The starting design is a 116-residue nanobody, and it has no settled place on its target, a GFA family protein from Paracoccaceae: it cannot be positioned there with any confidence. All the structures here are computed, and each outcome comes from comparing predicted interfaces rather than from an experiment.

Target sequence: MRELPEFSGRCQCGAVKYSVSAGFGKANVCFCNMCKRATGSEVPSFISVPRERVTWYGTPAVYSSSDIATRGFCAKCGTPLYYAGNDSDTWGLAAGTADVSISPDVVFYYNQHPEWLASLDDLPRPDFEASACSGDDQSA

Starting nanobody: QVQLQESGGGLVQAGGSLRLSCAASGNISSNKVMGWYRQAPGKEREFVAGIARTKTLYADSVKGRFTISRDNAKNTVYLQMNSLKPEDTAVYYCAAEKDPWFNFYWGQGTQVTVSS

This is the structural model for those sequences.
Amino acid sequence: MRELPEFSGRCQCGAVKYSVSAGFGKANVCFCNMCKRATGSEVPSFISVPRERVTWYGTPAVYSSSDIATRGFCAKCGTPLYYAGNDSDTWGLAAGTADVSISPDVVFYYNQHPEWLASLDDLPRPDFEASACSGDDQSA
Amino acid sequence: QVQLQESGGGLVQAGGSLRLSCAASGNISSNKVMGWYRQAPGKEREFVAGIARTKTLYADSVKGRFTISRDNAKNTVYLQMNSLKPEDTAVYYCAAEKDPWFNFYWGQGTQVTVSS
């Protein structure tokens, strides 16, 4: 648990945005297979905030991922935006969509983490003048 | 399952004070959040105050007037509301952190009415 600042976020194309008022919150990493598939990431992470603190601009598309949960994404660009239990009090906002970096408080399904994560700091870092994603919009 | 029971609401004149209490039916770890939300007619529920261990957080609209406190031995959280204004009129809900996904247990609510 900790105080989170006010922050905002969006999908890549900007069709869906959100703002979050300041308050208590939590952040997590979840290594379960469903979270990996839903995000396309081996290190899925989320920021959990009470629903009333989030204002949405634009409407996420919704996938009923189980009998008890839905996942939101941008229908235009495909960006994963949230996880939400049907009866949950919170949005689990996909951390990569947020304009702030919030350190995780908890890890779920740790035994399924990728082994390479322990060596992340040892990977070579190319010395490029241009971004490897130079064909993408880097302005946001 | 934890159940939360609020008490201490009522009718009070502007400038007055009230103290709300919320008792939990089971242990809530001291590092888990307990707090207060409120909902006025026709408005969305809003955060009022929260406490975890020694850290407190208040909505800007109540800073300096409301004080949250917690008795961990009694699993009880309190909201001392001073200098009450008509705009503080709402149903006040107690909330307690339930799980690592930051879901909450919720109380039934207690009505606070501040007359001018």
């Amino acid at each position: 648990m900790r105080e989170l600042p006010e922050f905002s976020g969006r999908c890549q194309c900007g069709a869906v945005k959100y703002s979050v008022s300041a308050g208590f919150g939590k952040a997590n990493v979840c290594f379960c297979n469903m979270c990996k598939r839903a995000t396309g990431s081996e290190v899925p992470s989320f920021i959990s905030v009470p629903r009333e603190r989030v204002t949405w601009y634009g409407t996420p598309a919704v996938y009923s991922s189980s009998d008890i949960a839905t996942r939101g994404f941008c229908a235009k660009c495909g960006t994963p935006l949230y996880y939400a239990g049907n009866d949950s009090d919170t949005w689990g906002l996909a951390a990569g969509t947020a304009d702030v970096s919030i350190s995780p408080d908890v890890v779920f399904y740790y035994n399924q983490h990728p082994e390479w994560l322990a060596s992340l700091d040892d990977l070579p870092r190319p010395d490029f003048e241009a971004s490897a994603c130079s064909g993408d919009d880097q302005s946001a | 399952q934890v159940q939360l029971q609020e008490s201490g609401g009522g009718l009070v004149q502007a400038g007055g004070s009230l103290r709300l209490s919320c008792a939990a039916s089971g242990n809530i770890s001291s590092n888990k959040v307990m707090g207060w939300y409120r909902q006025a007619p026709g408005k969305e529920r809003e955060f009022v105050a929260g406490i975890a261990r020694t850290k407190t957080l208040y909505a800007d609209s109540v800073k300096g007037r409301f004080t949250i406190s917690r008795d961990n031995a009694k699993n009880t959280v309190y909201l001392q509301m001073n200098s009450l204004k008509p705009e503080d009129t709402a149903v006040y809900y107690c909330a307690a952190e339930k799980d690592p996904w930051f879901n909450f247990y919720w109380g039934q609510g207690t009505q606070v009415t501040v007359s001018s």

Residues are numbered sequentially along each chain, with no antibody numbering scheme. Edits are always in the nanobody.

The first variant, G50K+D99N, is predicted to bind more weakly than the start. It puts a long, positive side chain in CDR2 and removes a negative charge from CDR3. Neither design has a reliable pose, so there are no contacts to explain the drop.

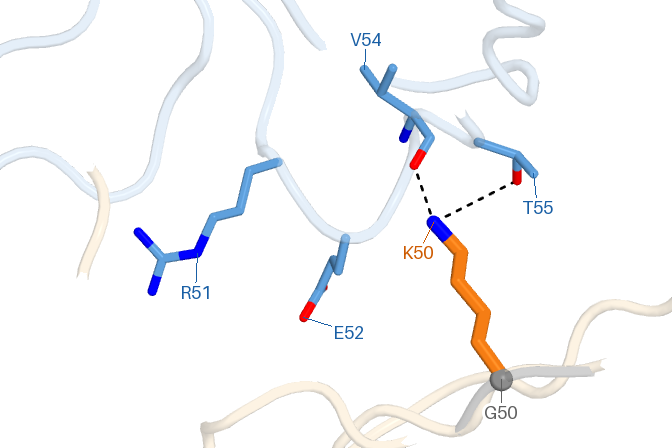
G50K with the old binder laid onto the new pose, showing the old side chain in gray, the new one in orange, and target residues R51, E52, V54 and T55 in blue. The close-ups each come from a single predicted structure, whose polar contacts are dashed; only those that persist from model to model count as bonds in the text.

With P100L+N103K, both in CDR3, predicted affinity again decreases. Leucine frees a backbone that proline restrained, and lysine replaces a short, neutral amide with a charge. The placement stays uncertain, and the loss can't be assigned to either edit.

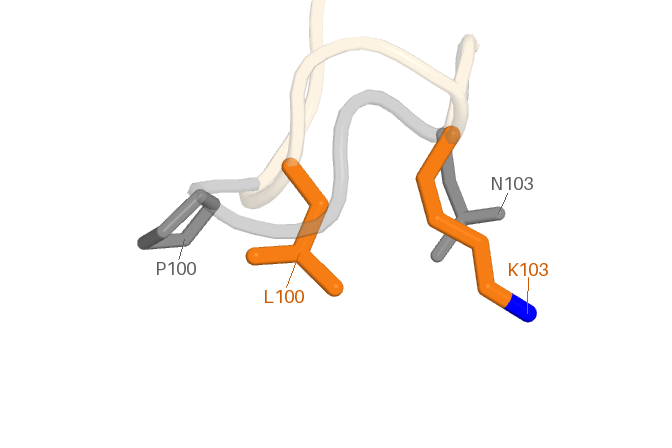
P100L+N103K with the old binder laid onto the new pose, and no target residue near enough to draw.

G50V, on its own, is expected to be a weaker binder than the start. There is still no trustworthy pose to read, but lysine and valine have now both appeared here in weaker variants, which may mean this CDR2 position has little room for a side chain.

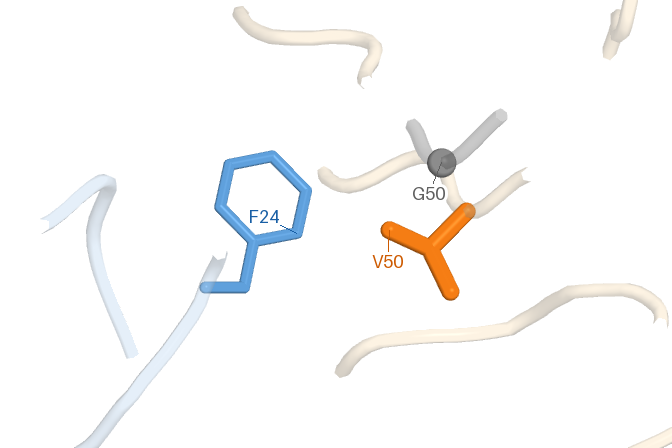
G50V, shown with the target's F24.

K55V+F104R is predicted to bind more tightly, and it becomes the best design so far. For the first time, the nanobody has a credible pose. In CDR2, V55 rests against the target's F24, a natural aromatic partner for a small hydrophobic side chain. In CDR3, R104 lies against the target's P50, forms salt bridges with E52 and D89, and hydrogen bonds to the backbone of D89.

Arginine suits that acidic spot because its broad, positive tip can donate hydrogen bonds in several directions, which phenylalanine cannot do. Both edits make chemical sense, and both are carried forward, though their shares of the gain are unknown.

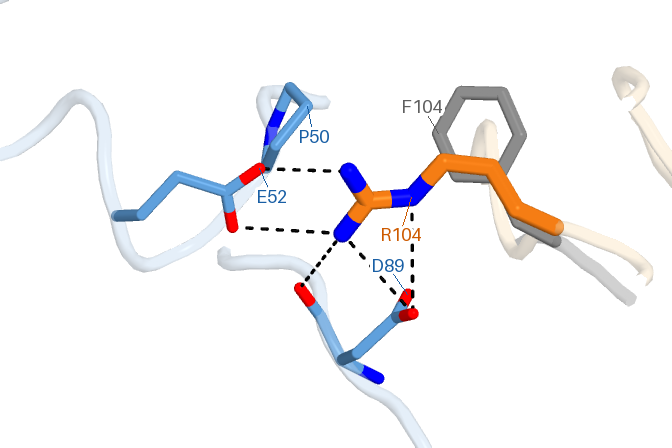
F104R, shown with target residues P50, E52 and D89.

L57V+R104L is expected to be a much weaker binder than this new best design. L57, in CDR2, lies across the target's E3, G23 and F24, and valine has a shorter reach. Leucine at 104 keeps some hydrophobic bulk but has no way to pair with the target's E52 and D89. The pose becomes unreliable, and either loss could be responsible.

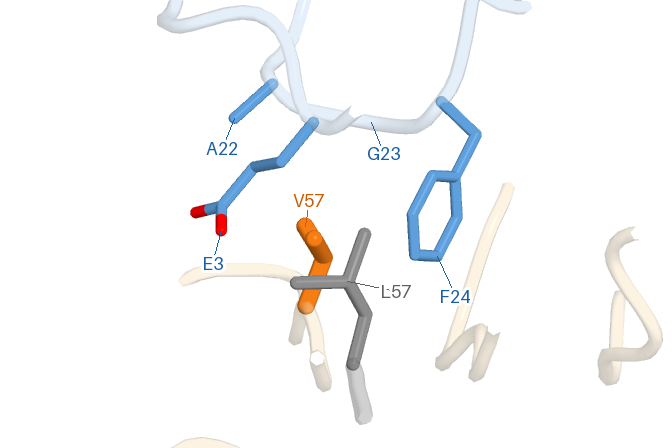
L57V, shown with target residues E3, A22, G23 and F24.

Predicted affinity decreases sharply with F102S+N103Q, in CDR3. The nanobody's F102 nestles among the target's M1, F24, K26 and P50, a space serine is too small to fill. Its neighbor N103 hydrogen bonds to the target's S88 and to the backbone of D89. Glutamine offers the same amide one carbon farther out, which may spoil that geometry. With both changed, no dependable pose remains.

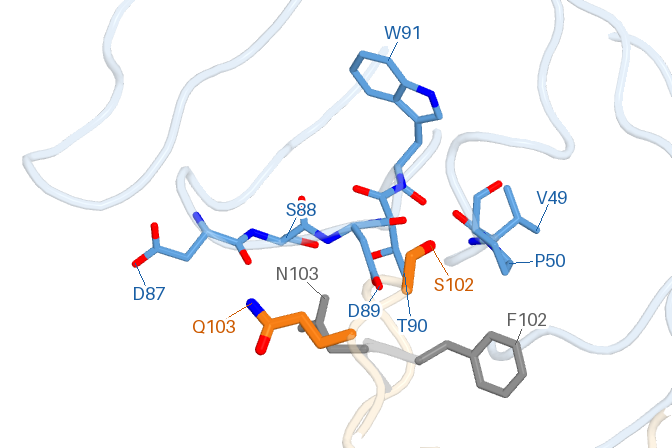
F102S+N103Q laid onto the earlier design's pose, with target residues including P50, S88, D89 and T90.

N31D+F102Y is expected to be a stronger binder, and takes over as the best design so far. In CDR1, N31 only grazes the target's M1, and D31 makes no consistent contact. At 102, tyrosine keeps the aromatic ring against the target's F24, K26 and P50, while touching G25 in place of M1. Its closer involvement makes it the more tempting explanation, but no new hydrogen bond appears, and the added charge at 31 could also matter.

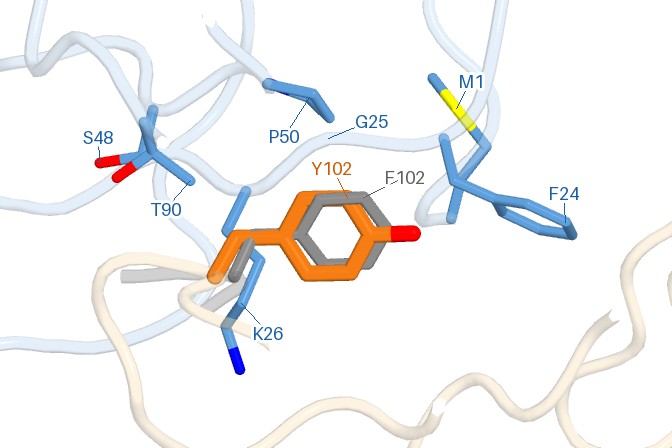
F102Y, shown with target residues including M1, F24, G25, K26 and P50.

V33Y+G50T is predicted to bind far more weakly. Both positions face the target's F24: V33 in CDR1 presses against the ring, and G50 just reaches it. Both edits add bulk, and the variant can no longer be placed reliably. Crowding around F24 is a reasonable inference, and it would fit the earlier results with lysine and valine at 50.

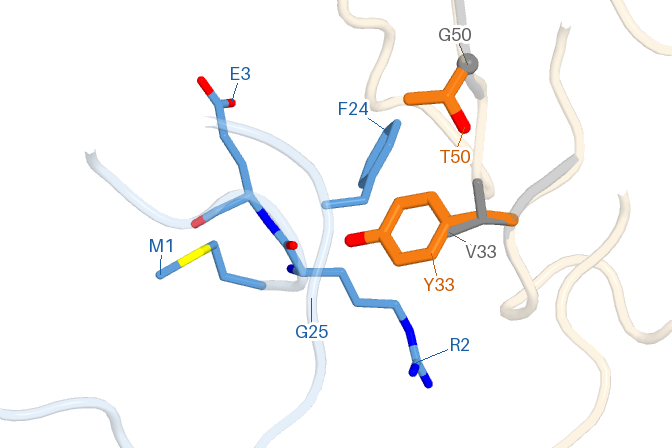
V33Y+G50T laid onto the earlier design's pose, with target residues including M1, E3, F24 and G25.

V33H+Y102L also brings a large decrease in predicted affinity, with no convincing pose. Histidine sets a bigger, more polar group where valine meets the target's F24. Leucine at 102 is hydrophobic, but lacks the flat face that tyrosine presents to the target's F24 and P50. Shape may count for as much as greasiness here, though the two edits can't be separated.

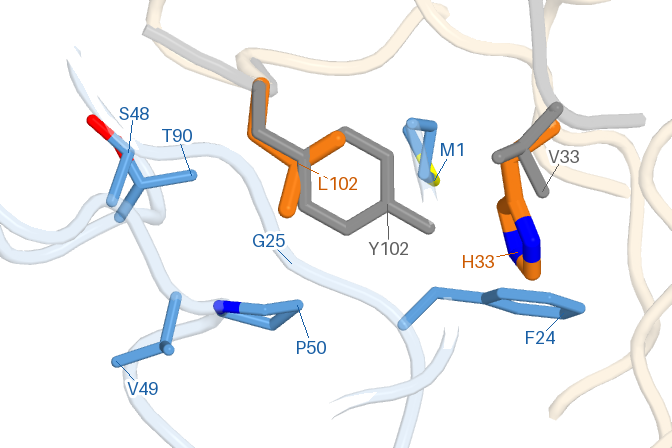
V33H+Y102L, shown with target residues including M1, F24, G25 and P50.

L57V+E97M is expected to be a far weaker binder. E97, in CDR3, forms a salt bridge with the target's K26, which neutral methionine cannot maintain. Valine again shortens the side chain that spans the target's E3, G23 and F24, and the pose is again uncertain. Two poor variants now share L57V, but each also removes a charged partner for the target, so valine's own cost is unknown.

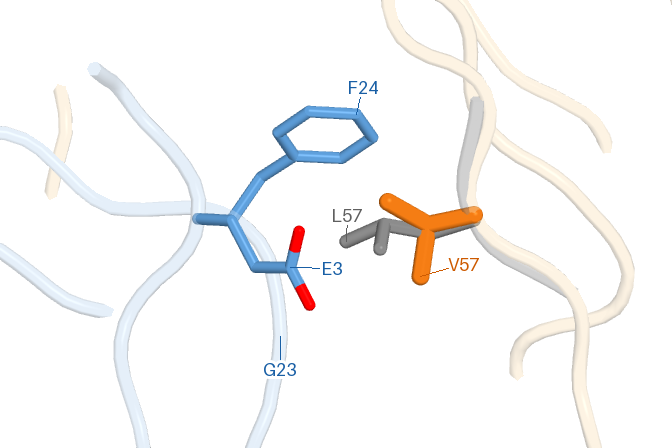
L57V laid onto the earlier design's pose, with target residues E3, G23 and F24.

W101M leaves predicted affinity about the same, and the tryptophan stays. This CDR3 residue touches the target's F46, Y83 and F108, and its backbone hydrogen bonds to T90. Methionine gives up F46 but keeps the rest. A backbone bond needs no particular side chain, and a flexible hydrophobic one seems to serve the aromatic patch about as well as a large ring.

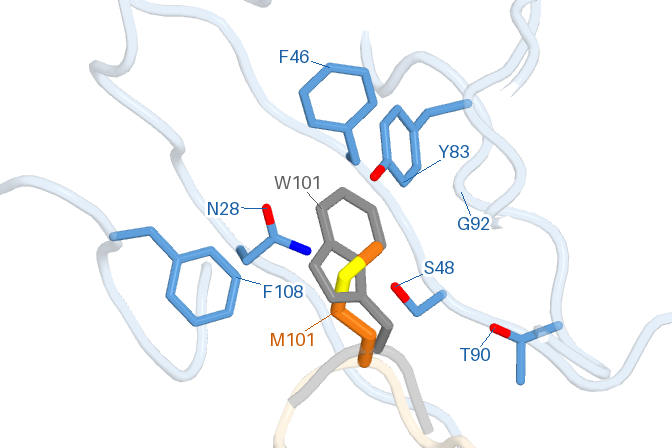
W101M, shown with target residues including F46, Y83, T90 and F108.

T56I is predicted to bind more tightly and is now the best design so far. Neither threonine nor isoleucine at this CDR2 position makes a lasting contact with the target, so the contacts don't explain the gain. It does sit between V55 and L57, which both touch the target's F24, so an indirect effect on that stretch is possible.

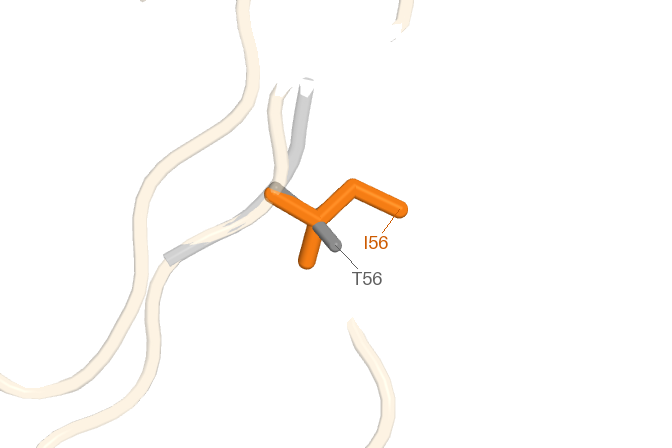
T56I, with no target residue close enough to be drawn.

With L57P+R104K, predicted affinity decreases steeply. Proline removes leucine's reach toward the target's E3, G23 and F24, and constrains the CDR2 backbone. Lysine keeps the positive charge at 104, but its small tip is less suited than arginine's to engaging the target's E52 and D89 together. No reliable pose survives. Since the proline could account for that by itself, this doesn't establish that lysine is inadequate.

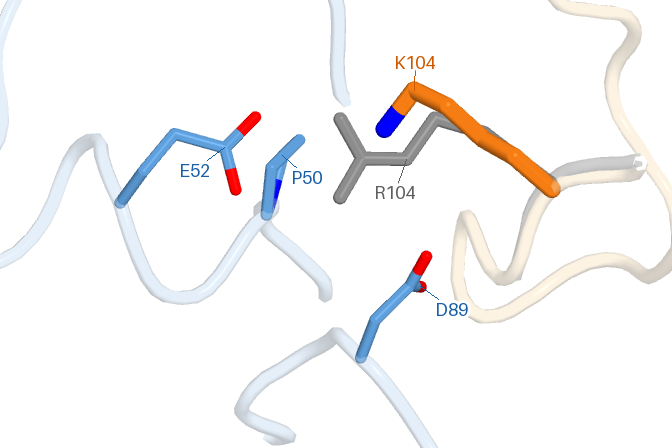
R104K laid onto the earlier design's pose, with target residues P50, E52 and D89.

W101M, now on the design carrying I56, is predicted to bind about as tightly as that design and is not adopted. Here tryptophan leans on the target's F108, while methionine reaches both F108 and Y83. The backbone hydrogen bond to the target's T90 persists, and the extra contact brings no clear benefit.

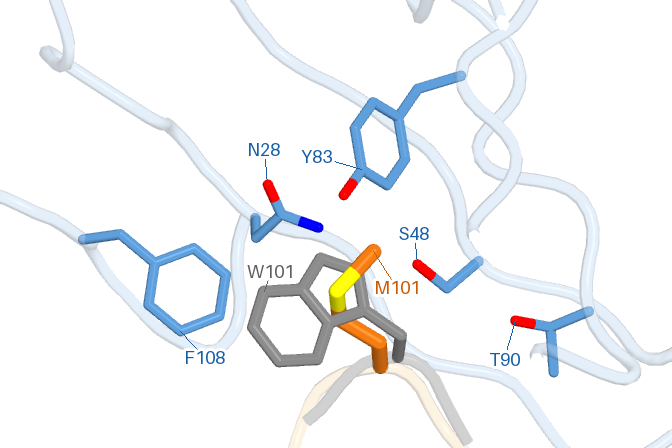
W101M, shown with target residues N28, S48, Y83, T90 and F108.

A52P+Y102F is expected to be a much weaker binder. In the best design so far, A52 in CDR2 touches the target's M1, and Y102 sits against M1, F24 and P50. The variant has no secure placement. Phenylalanine at 102 supported a pose earlier, so suspicion falls more on the proline, which could distort CDR2, although losing the tyrosine hydroxyl may contribute.

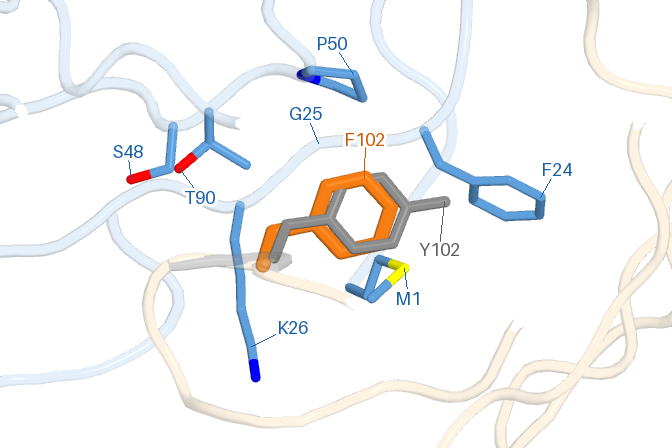
Y102F, shown with target residues including M1, F24, K26 and P50.

I51V+W101M makes little difference to predicted affinity, and neither edit is kept. In CDR2, isoleucine and the slightly smaller valine both just brush the target's F24. M101 once more meets the target's Y83 and F108 and retains the backbone bond to T90. Both positions appear to tolerate these hydrophobic swaps.

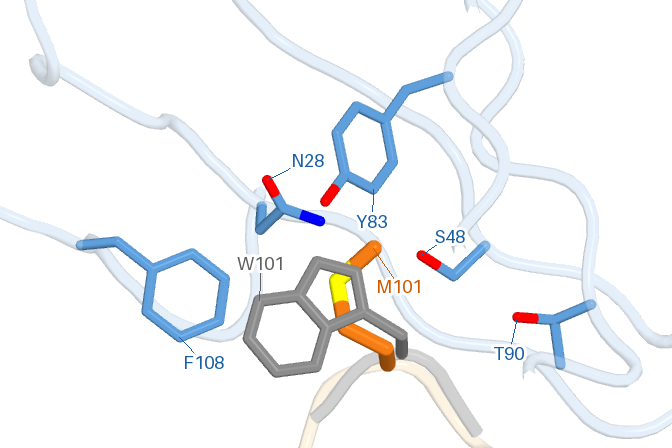
W101M from the I51V+W101M variant, shown with target residues N28, S48, Y83, T90 and F108.

D31Y is predicted to bind far more weakly. D31 has only a glancing contact with the target's M1, yet this single CDR1 edit leaves the pose unresolved. The contacts offer no good explanation. Asparagine and aspartate both allow a pose, so the position may prefer a small, polar side chain to a bulky ring.

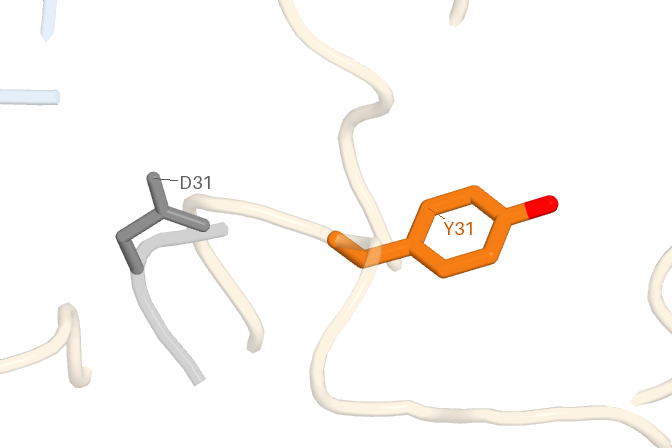
D31Y laid onto the earlier design's pose, with no target residue near enough to draw.

For D99N+Y102H, both in CDR3, predicted affinity decreases greatly. D99 lightly touches the target's K26, and asparagine removes a negative charge near that lysine. Histidine keeps a ring at 102, but a smaller, more polar one, probably a poorer match for the target's M1, F24 and P50. The pose is no longer credible. D99N also appeared in the first, weaker variant, but is never tested alone.

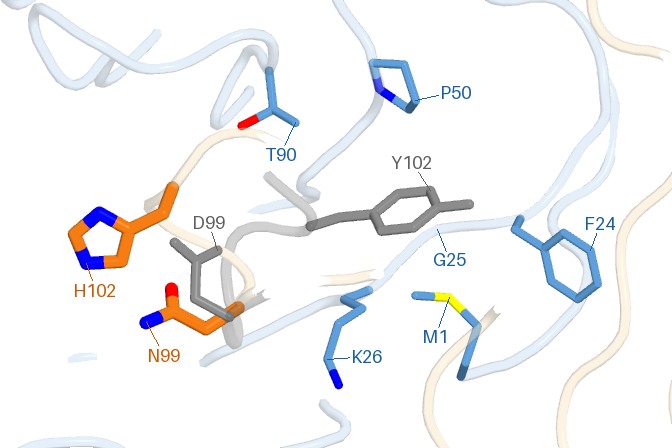
D99N+Y102H laid onto the earlier design's pose, with target residues including M1, F24, K26 and P50.

The best design overall carries N31D+K55V+T56I+F102Y+F104R. It is predicted to bind far more tightly than the start, with moderate confidence in its modelled interface.

Final nanobody: QVQLQESGGGLVQAGGSLRLSCAASGNISSDKVMGWYRQAPGKEREFVAGIARTVILYADSVKGRFTISRDNAKNTVYLQMNSLKPEDTAVYYCAAEKDPWYNRYWGQGTQVTVSS

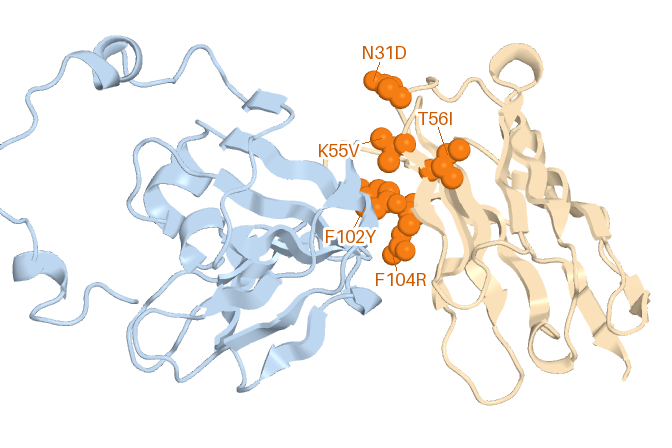
The whole final complex, with the target in pale blue, the nanobody in pale orange, and the side chains that differ from the start as orange spheres.

The predictions favor a binder that surrounds the target's F24 and nearby M1 with closely fitting hydrophobic side chains. In this nanobody, V33, V55, L57, Y102 and the framework's F47 gather around F24, while A52 meets M1. Position 102 also reaches the target's P50 and seems to want a large aromatic ring, with tyrosine in the best design.

They also favor matching the target's charges and hydrogen bonding groups. The nanobody's R104 pairs with the target's E52 and D89, and its E97 with K26. N103 hydrogen bonds to the target's S88 and the backbone of D89, and the framework's W106 also bonds to D89. Near the target's F108, the nanobody supplies P100 and a hydrophobic residue at 101, either tryptophan or methionine, whose backbone bonds to T90.

The changes to avoid in the nanobody, by these predictions, are added bulk at 33 or 50, proline at 52 or 57, a shorter side chain at 57, a small or nonaromatic one at 102, and loss of the charges at 97 and 104. Most of those warnings come from paired edits, so they are provisional. Positions with little or no contact deserve care too: the predictions favor isoleucine over threonine at 56, and aspartate over tyrosine at 31.